Biochemist: A phenylalanine on a strand is the only aromatic residue at this site on the target, a DUF503 domain-containing protein from Chloroflexota. The binder is a nanobody, and both chains are numbered sequentially.

Target sequence: MIVSVCKLFLILPSRSLKDKRRIVRSLTEKAASRFRISVSEVDSNDVPAAAVIGMSSVSSESRHANSIIDRAIEFIQAERPDIEMMDVERETLTGF

Starting nanobody: EVQLVESGGGLVQAGGSLRLSCVASGITLSNKLNAWYRQPPGNERDWVATIFRDRTFYADSVKGRFTVSRDNAKNTLYLQMNSLEPEDTATYYCWDFELDIWGQGTLVTVSS

Predicted structure:
Amino acid sequence: MIVSVCKLFLILPSRSLKDKRRIVRSLTEKAASRFRISVSEVDSNDVPAAAVIGMSSVSSESRHANSIIDRAIEFIQAERPDIEMMDVERETLTGF
Amino acid sequence: EVQLVESGGGLVQAGGSLRLSCVASGITLSNKLNAWYRQPPGNERDWVATIFRDRTFYADSVKGRFTVSRDNAKNTLYLQMNSLEPEDTATYYCWDFELDIWGQGTLVTVSS
Repeated sequence: MIVSVCKLFLILPSRSLKDKRRIVRSLTEKAASRFRISVSEVDSNDVPAAAVIGMSSVSSESRHANSIIDRAIEFIQAERPDIEMMDVERETLTGF
Repeated sequence: EVQLVESGGGLVQAGGSLRLSCVASGITLSNKLNAWYRQPPGNERDWVATIFRDRTFYADSVKGRFTVSRDNAKNTLYLQMNSLEPEDTATYYCWDFELDIWGQGTLVTVSS
């Protein structure tokens, strides 16, 4: 069993905490639905302008699990081109 | 080694002013996302203010009274606190988004 995980460090065009939460909820719900993966804001840093999004996919093959995460990242950038992606941390978990 | 060190806290009467400093070492603050948080006695840590590039953001409870700024030459984040109220009594922390690191905090006590 292979699990592909990532953390996305995002800078948002939000002007308030309410605006940030709306943007993050929309992105996470759409990505989770589109790719059938787990997507969530993973650090409770209640600040405007920033979010950390966690994503995970499961497969029997690491190439497939990683490909789903790659496509989800591309989807987020295409859905919100006004978001800046500062950093991406990734890991492939094996041995399950 | 990366570190954030807050200073400038103290005892002040209601209506007074304080300026907090957060000096960074091992990281350059210029154009980074940094925030001030506060933890009132016996309560959870609350967001106060954020600075990113030329954008600033404030919690509703401090808007118009507090100003966050940065001096890039001194690698220092500031929080100017005016019209202080007893409800502002807390330990104040600075925070860096990218590294998810915190300072040790500086205590602000506002008496009536």

What surrounds that phenylalanine?

Structural biologist: The target's F9 shares the strands with hydrophobic I11, A50, V52 and M86, and with acidic E84, D87 and E89. Neighbouring loops supply S14, R15 and the stretch from N45 to A49. Every structure and effect here comes from prediction of the interface, with nothing measured.

Biochemist: What does T50S do in the binder's CDR2?

Structural biologist: It is predicted to weaken binding greatly. Threonine only grazes the target's V47 and P48, yet with serine no reliable complex emerges. The missing methyl may support nearby side chains, but such light contact does not explain the size of the loss.

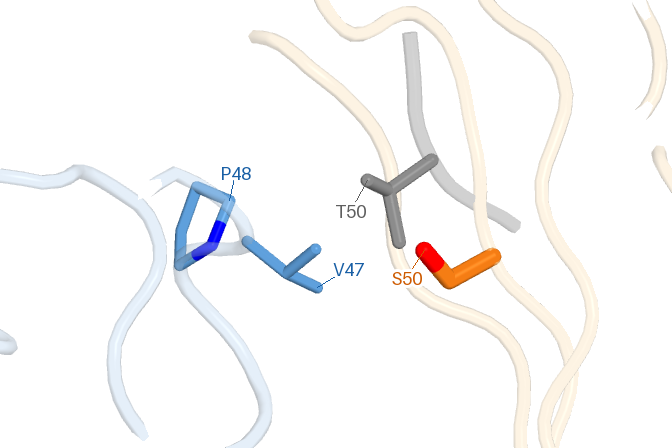
T50S near the target's V47 and P48, with the old side chain gray, the new one orange and target residues blue. In every panel, a dashed line is a polar contact in that particular model; a bond that most other predictions lack is treated as absent in the text.

Biochemist: And E98R, in CDR3?

Structural biologist: This mutant is expected to be a stronger binder. Glutamate rested against the target's M86. Arginine packs against F9, M86 and D87 and forms salt bridges with D87 and E89, so a positive charge probably suits this acidic patch better. Some CDR2 contacts shift, and the binder's R55 loses its hydrogen bond to the target's L12 backbone. E98R is carried forward.

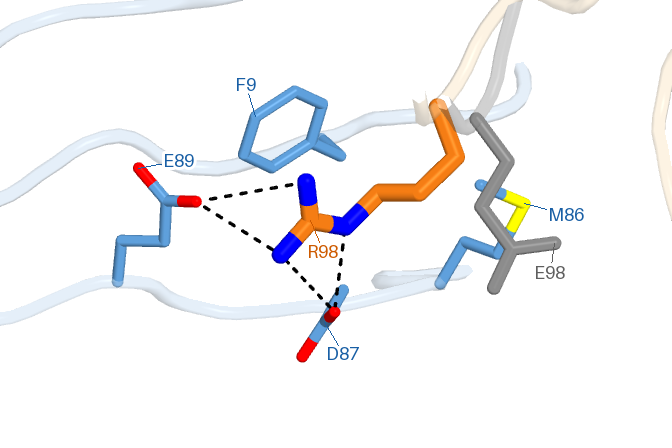
E98R with the target's F9, M86, D87 and E89.

Biochemist: How does R53H fare in CDR2?

Structural biologist: The predicted effect is strongly negative. Arginine makes a salt bridge with the target's E84, while the histidine mutant cannot be placed with confidence. Shorter and mostly uncharged, histidine is probably a poor partner for that carboxylate.

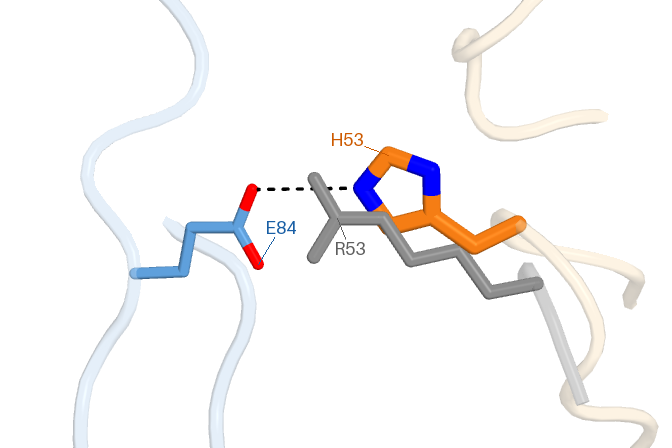
R53H beside the target's E84.

Biochemist: What about A35M in CDR1 together with R98F?

Structural biologist: Together they are predicted to weaken binding sharply. Alanine lay just within reach of the target's V47, and arginine paired with D87 and E89. The mutant has no dependable pose. Added bulk at 35 or lost charge at 98 could be responsible.

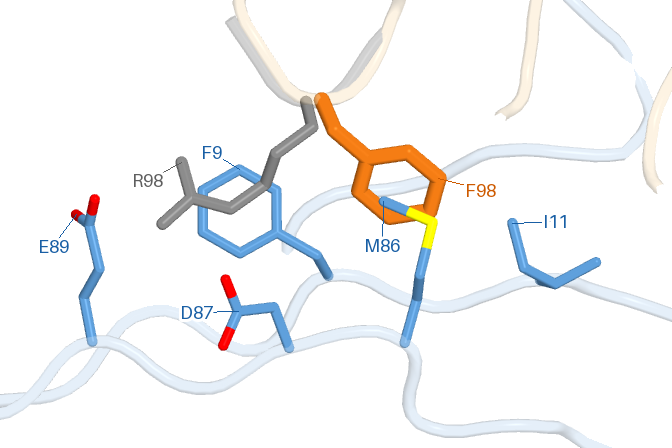
R98F, laid onto the earlier design's pose, with the target's F9, I11, M86, D87 and E89.

Biochemist: And A35V by itself?

Structural biologist: The predicted effect is about neutral. Valine turns alanine's faint touch on the target's V47 into real packing, but the binder's T50 loses V47 and its L33 loses the target's A50. The gain and losses may cancel, and alanine stays.

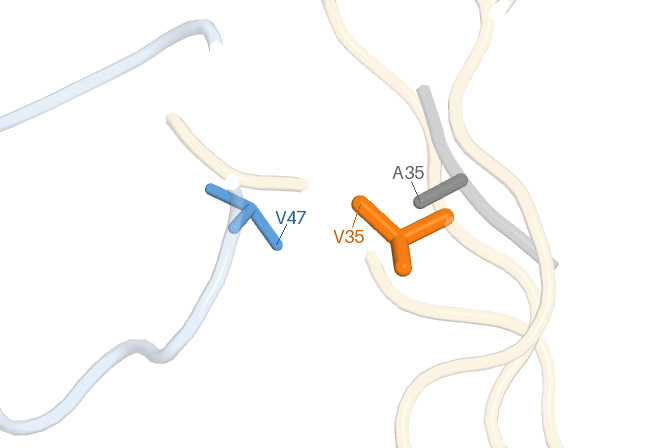
A35V next to the target's V47.

Biochemist: What happens with F97I and R98Y in CDR3?

Structural biologist: That mutant is expected to be a far weaker binder. The binder's F97 lies among the target's F9, I11, A50, A51, V52 and M86, with R98 holding the acids alongside. With both replaced, the binding mode is uncertain. Isoleucine lacks the flat ring and tyrosine the charge, so either could contribute.

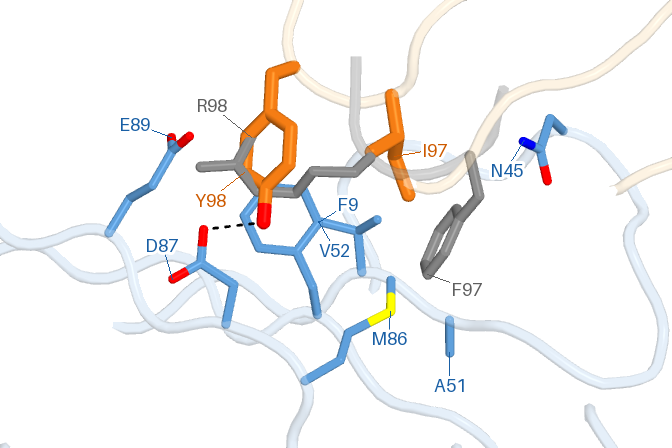
F97I and R98Y with the target's F9, N45, A51, V52, M86, D87 and E89.

Biochemist: What does W95Y do, also in CDR3?

Structural biologist: It is predicted to weaken binding severely. Tryptophan packs against the target's N45 and V47, whereas tyrosine yields no trustworthy complex. Being aromatic is apparently not enough, and this loop may need the broader indole surface.

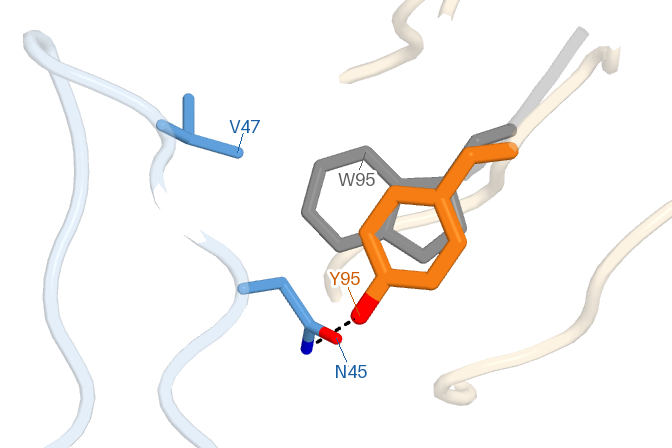
W95Y by the target's N45 and V47.

Biochemist: And R55G in CDR2?

Structural biologist: Here the predicted effect is negative. In the best design so far, arginine merely brushes the target's I11, and glycine makes no lasting contact. That small difference explains little, though glycine might make CDR2 too flexible.

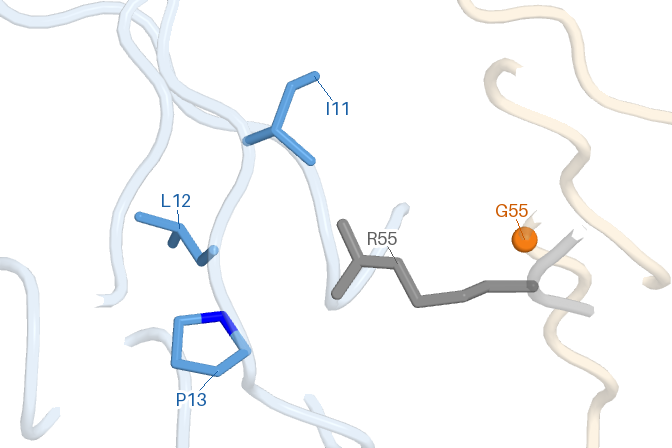
R55G near the target's I11, L12 and P13.

Biochemist: How about F97I paired with R98N?

Structural biologist: A much weaker binder is expected. The ring on the target's hydrophobic strands and the salt bridges to D87 and E89 are again removed together, and no convincing pose results. Asparagine is polar but short and neutral. Its share of the loss cannot be separated from isoleucine's.

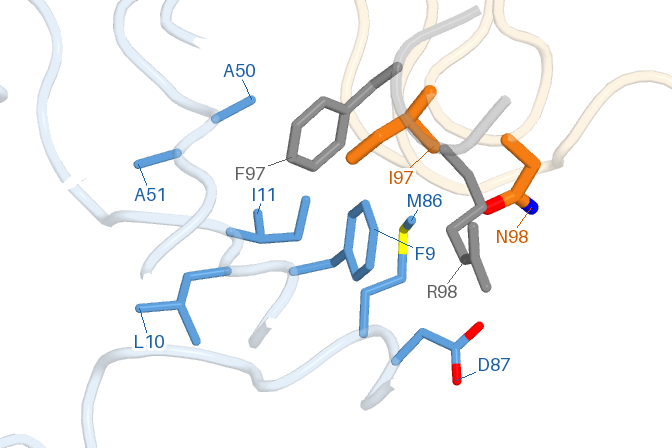
F97I and R98N, laid onto the earlier design's pose, with the target's F9, L10, I11, A50, A51, M86 and D87.

Biochemist: What comes of R55D with F57Q, both in CDR2?

Structural biologist: The pair is predicted to strengthen binding greatly. Aspartate has no persistent target contact, where arginine skimmed I11. Glutamine trades phenylalanine's packing on the target's A49 for a hydrogen bond to the S14 backbone, and an amide plausibly suits that loop. The binder's D100 and W102 also reach the target's N45, while its L33, T50 and F52 give up some packing. Neither change can take the credit alone, and both are kept.

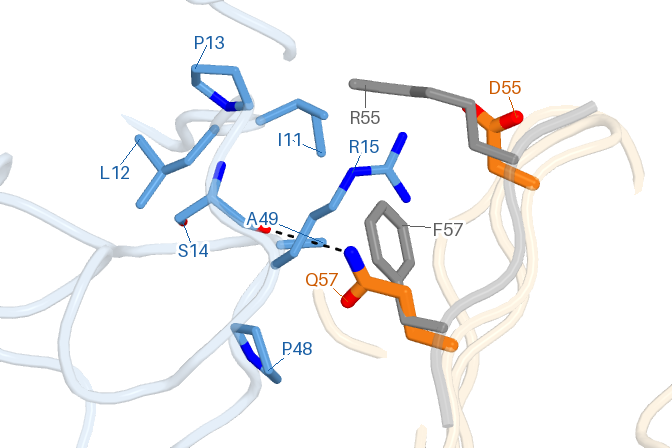
R55D and F57Q with the target's I11, the L12 to R15 stretch, P48 and A49.

Biochemist: And K32R in CDR1?

Structural biologist: The predicted effect is positive. Lysine hardly met the target's M86, and arginine has no stable contact, so the benefit is probably indirect. The binder's L33, T50 and F52 regain their packing on the target's A50, V47 and E84 respectively, while D100 and W102 let go of N45. K32R joins the best design so far.

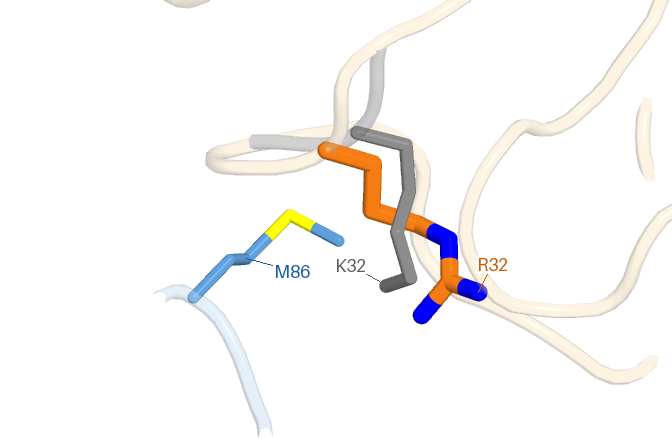
K32R near the target's M86.

Biochemist: What does R98Y do alone?

Structural biologist: It is predicted to weaken binding substantially. Tyrosine still packs against the target's F9 and D87, but the salt bridges to D87 and E89 become hydrogen bonds, and both it and the binder's F97 lose M86. This suggests that a neutral donor cannot replace arginine's charge and fit.

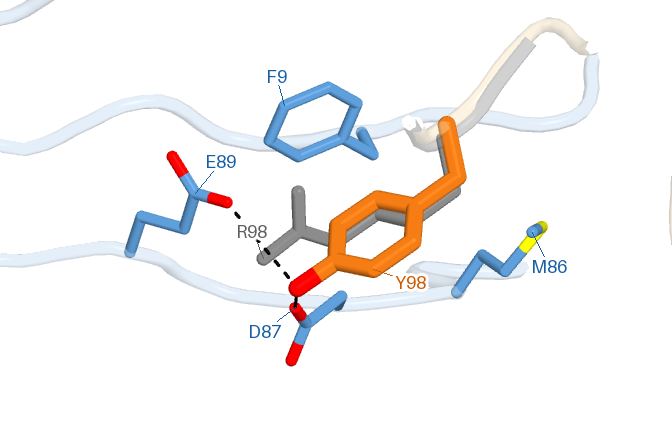
R98Y with the target's F9, M86, D87 and E89.

Biochemist: How does L33W fare in CDR1?

Structural biologist: The mutant is expected to be a much weaker binder. Leucine covers the target's I11, A49 and A50. Tryptophan keeps these and adds V47 and M86, but the binder's Q57 loses its hydrogen bond to the S14 backbone. The larger ring may push the binder out of register despite touching more.

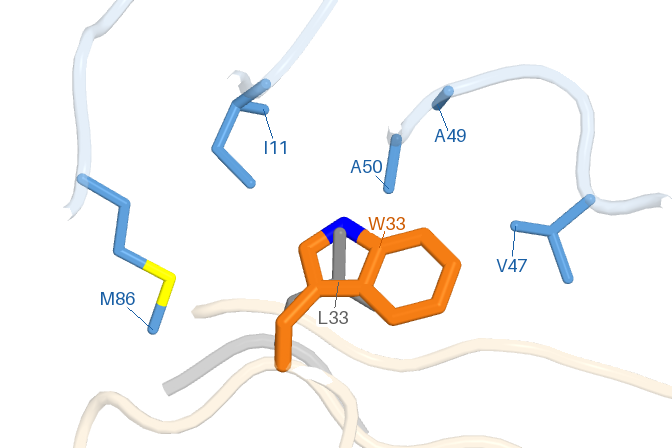
L33W among the target's I11, V47, A49, A50 and M86.

Biochemist: What about R53K together with F97W?

Structural biologist: Their predicted effect is large and negative. Lysine preserves the salt bridge to the target's E84. Tryptophan keeps most of phenylalanine's partners, gaining L10 but losing M86. The binder's R98 also leaves M86, which F52 picks up, and L33 comes off the target's A50. Crowding at 97 is plausible, but lysine cannot be cleared.

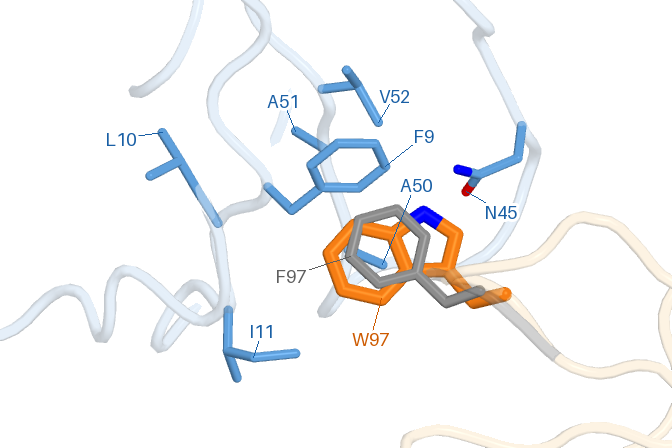
F97W with the target's F9, L10, I11, N45, A50, A51 and V52.

Biochemist: And W95N with F97A?

Structural biologist: These changes are predicted to weaken binding drastically. They remove the rings covering the target's N45 and V47 and its hydrophobic strands, and the binder finds no clear placement. Such small side chains probably leave too much surface uncovered, though their separate costs are unknown.

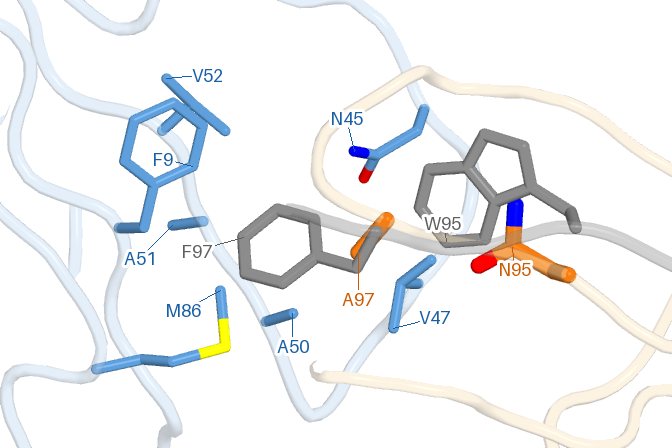
W95N and F97A with the target's F9, N45, V47, A50, A51, V52 and M86.

Biochemist: What does Q57W do in CDR2?

Structural biologist: A weaker binder is expected. Tryptophan retains the hydrogen bond to the target's S14 backbone and adds packing on R15, P48 and A49. Elsewhere the binder gains contacts at N45, but its T50 loses V47, F52 moves from E84 to M86, and R98 loses M86. That rearrangement may cost more than the ring gains.

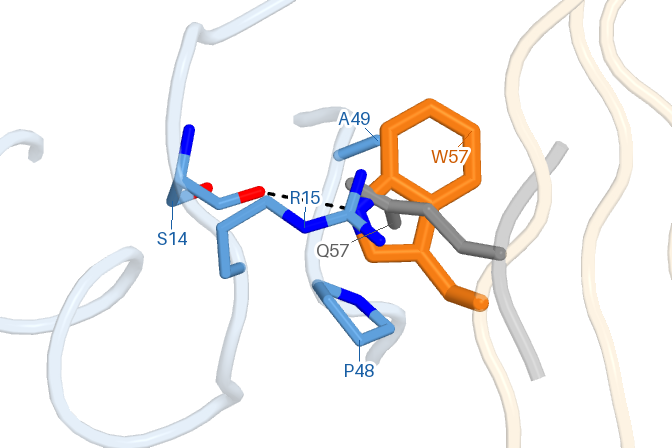
Q57W with the target's S14, R15, P48 and A49.

Biochemist: And A35L in CDR1?

Structural biologist: The predicted effect is heavily negative. Leucine packs against the target's V47, which alanine scarcely reached, but the binder's W47 and T50 both lose that valine. Its L33 also loses the target's A50, and its D100 approaches the target's like-charged D43. Since valine was tolerated, the space probably fits only a small side chain.

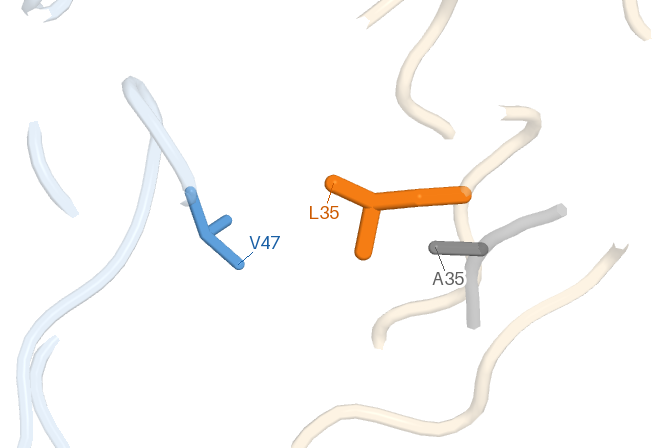
A35L next to the target's V47.

Biochemist: Which design comes out best overall?

Structural biologist: The one carrying K32R, R55D, F57Q and E98R. It is expected to be a far stronger binder than the starting nanobody, and its interface is predicted with confidence.

Final design: EVQLVESGGGLVQAGGSLRLSCVASGITLSNRLNAWYRQPPGNERDWVATIFRDDTQYADSVKGRFTVSRDNAKNTLYLQMNSLEPEDTATYYCWDFRLDIWGQGTLVTVSS

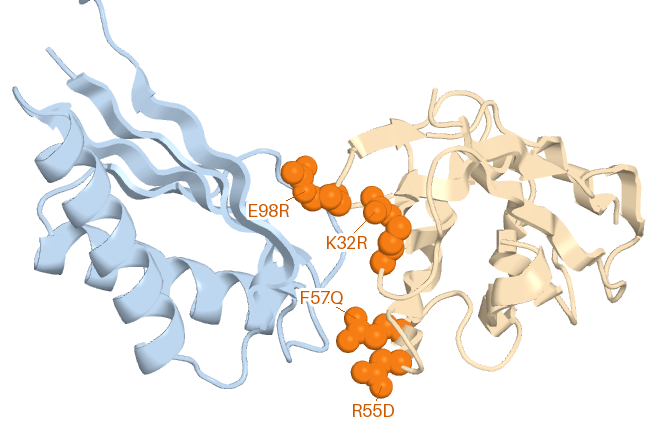
The final complex, with the target pale blue, the binder pale orange and side chains that differ from the start as orange spheres.

Biochemist: So what does this target want from a binder?

Structural biologist: The predictions favor a snug hydrophobic centre with charged partners beside it. The binder's F97 covers the strands around the target's F9, though it was never changed alone, and L33 fits against I11, A49 and A50. The target's V47 is enclosed by the binder's W95, T50 and framework residues Y37 and W47, with tryptophan preferred at 95, threonine at 50 and a small residue at 35.

Around that centre, the predictions favor arginine at binder position 98 for the target's D87 and E89, and at 53 for E84. Glutamine at 57, reaching the S14 backbone, does well alongside aspartate at 55, and arginine at 32 seems to help indirectly. They argue against losing the positive charge at 53 or 98, shrinking 50 or 95, glycine at 55, and bulky replacements at 33, 35 or 57, where extra contacts come at the expense of those made by other residues.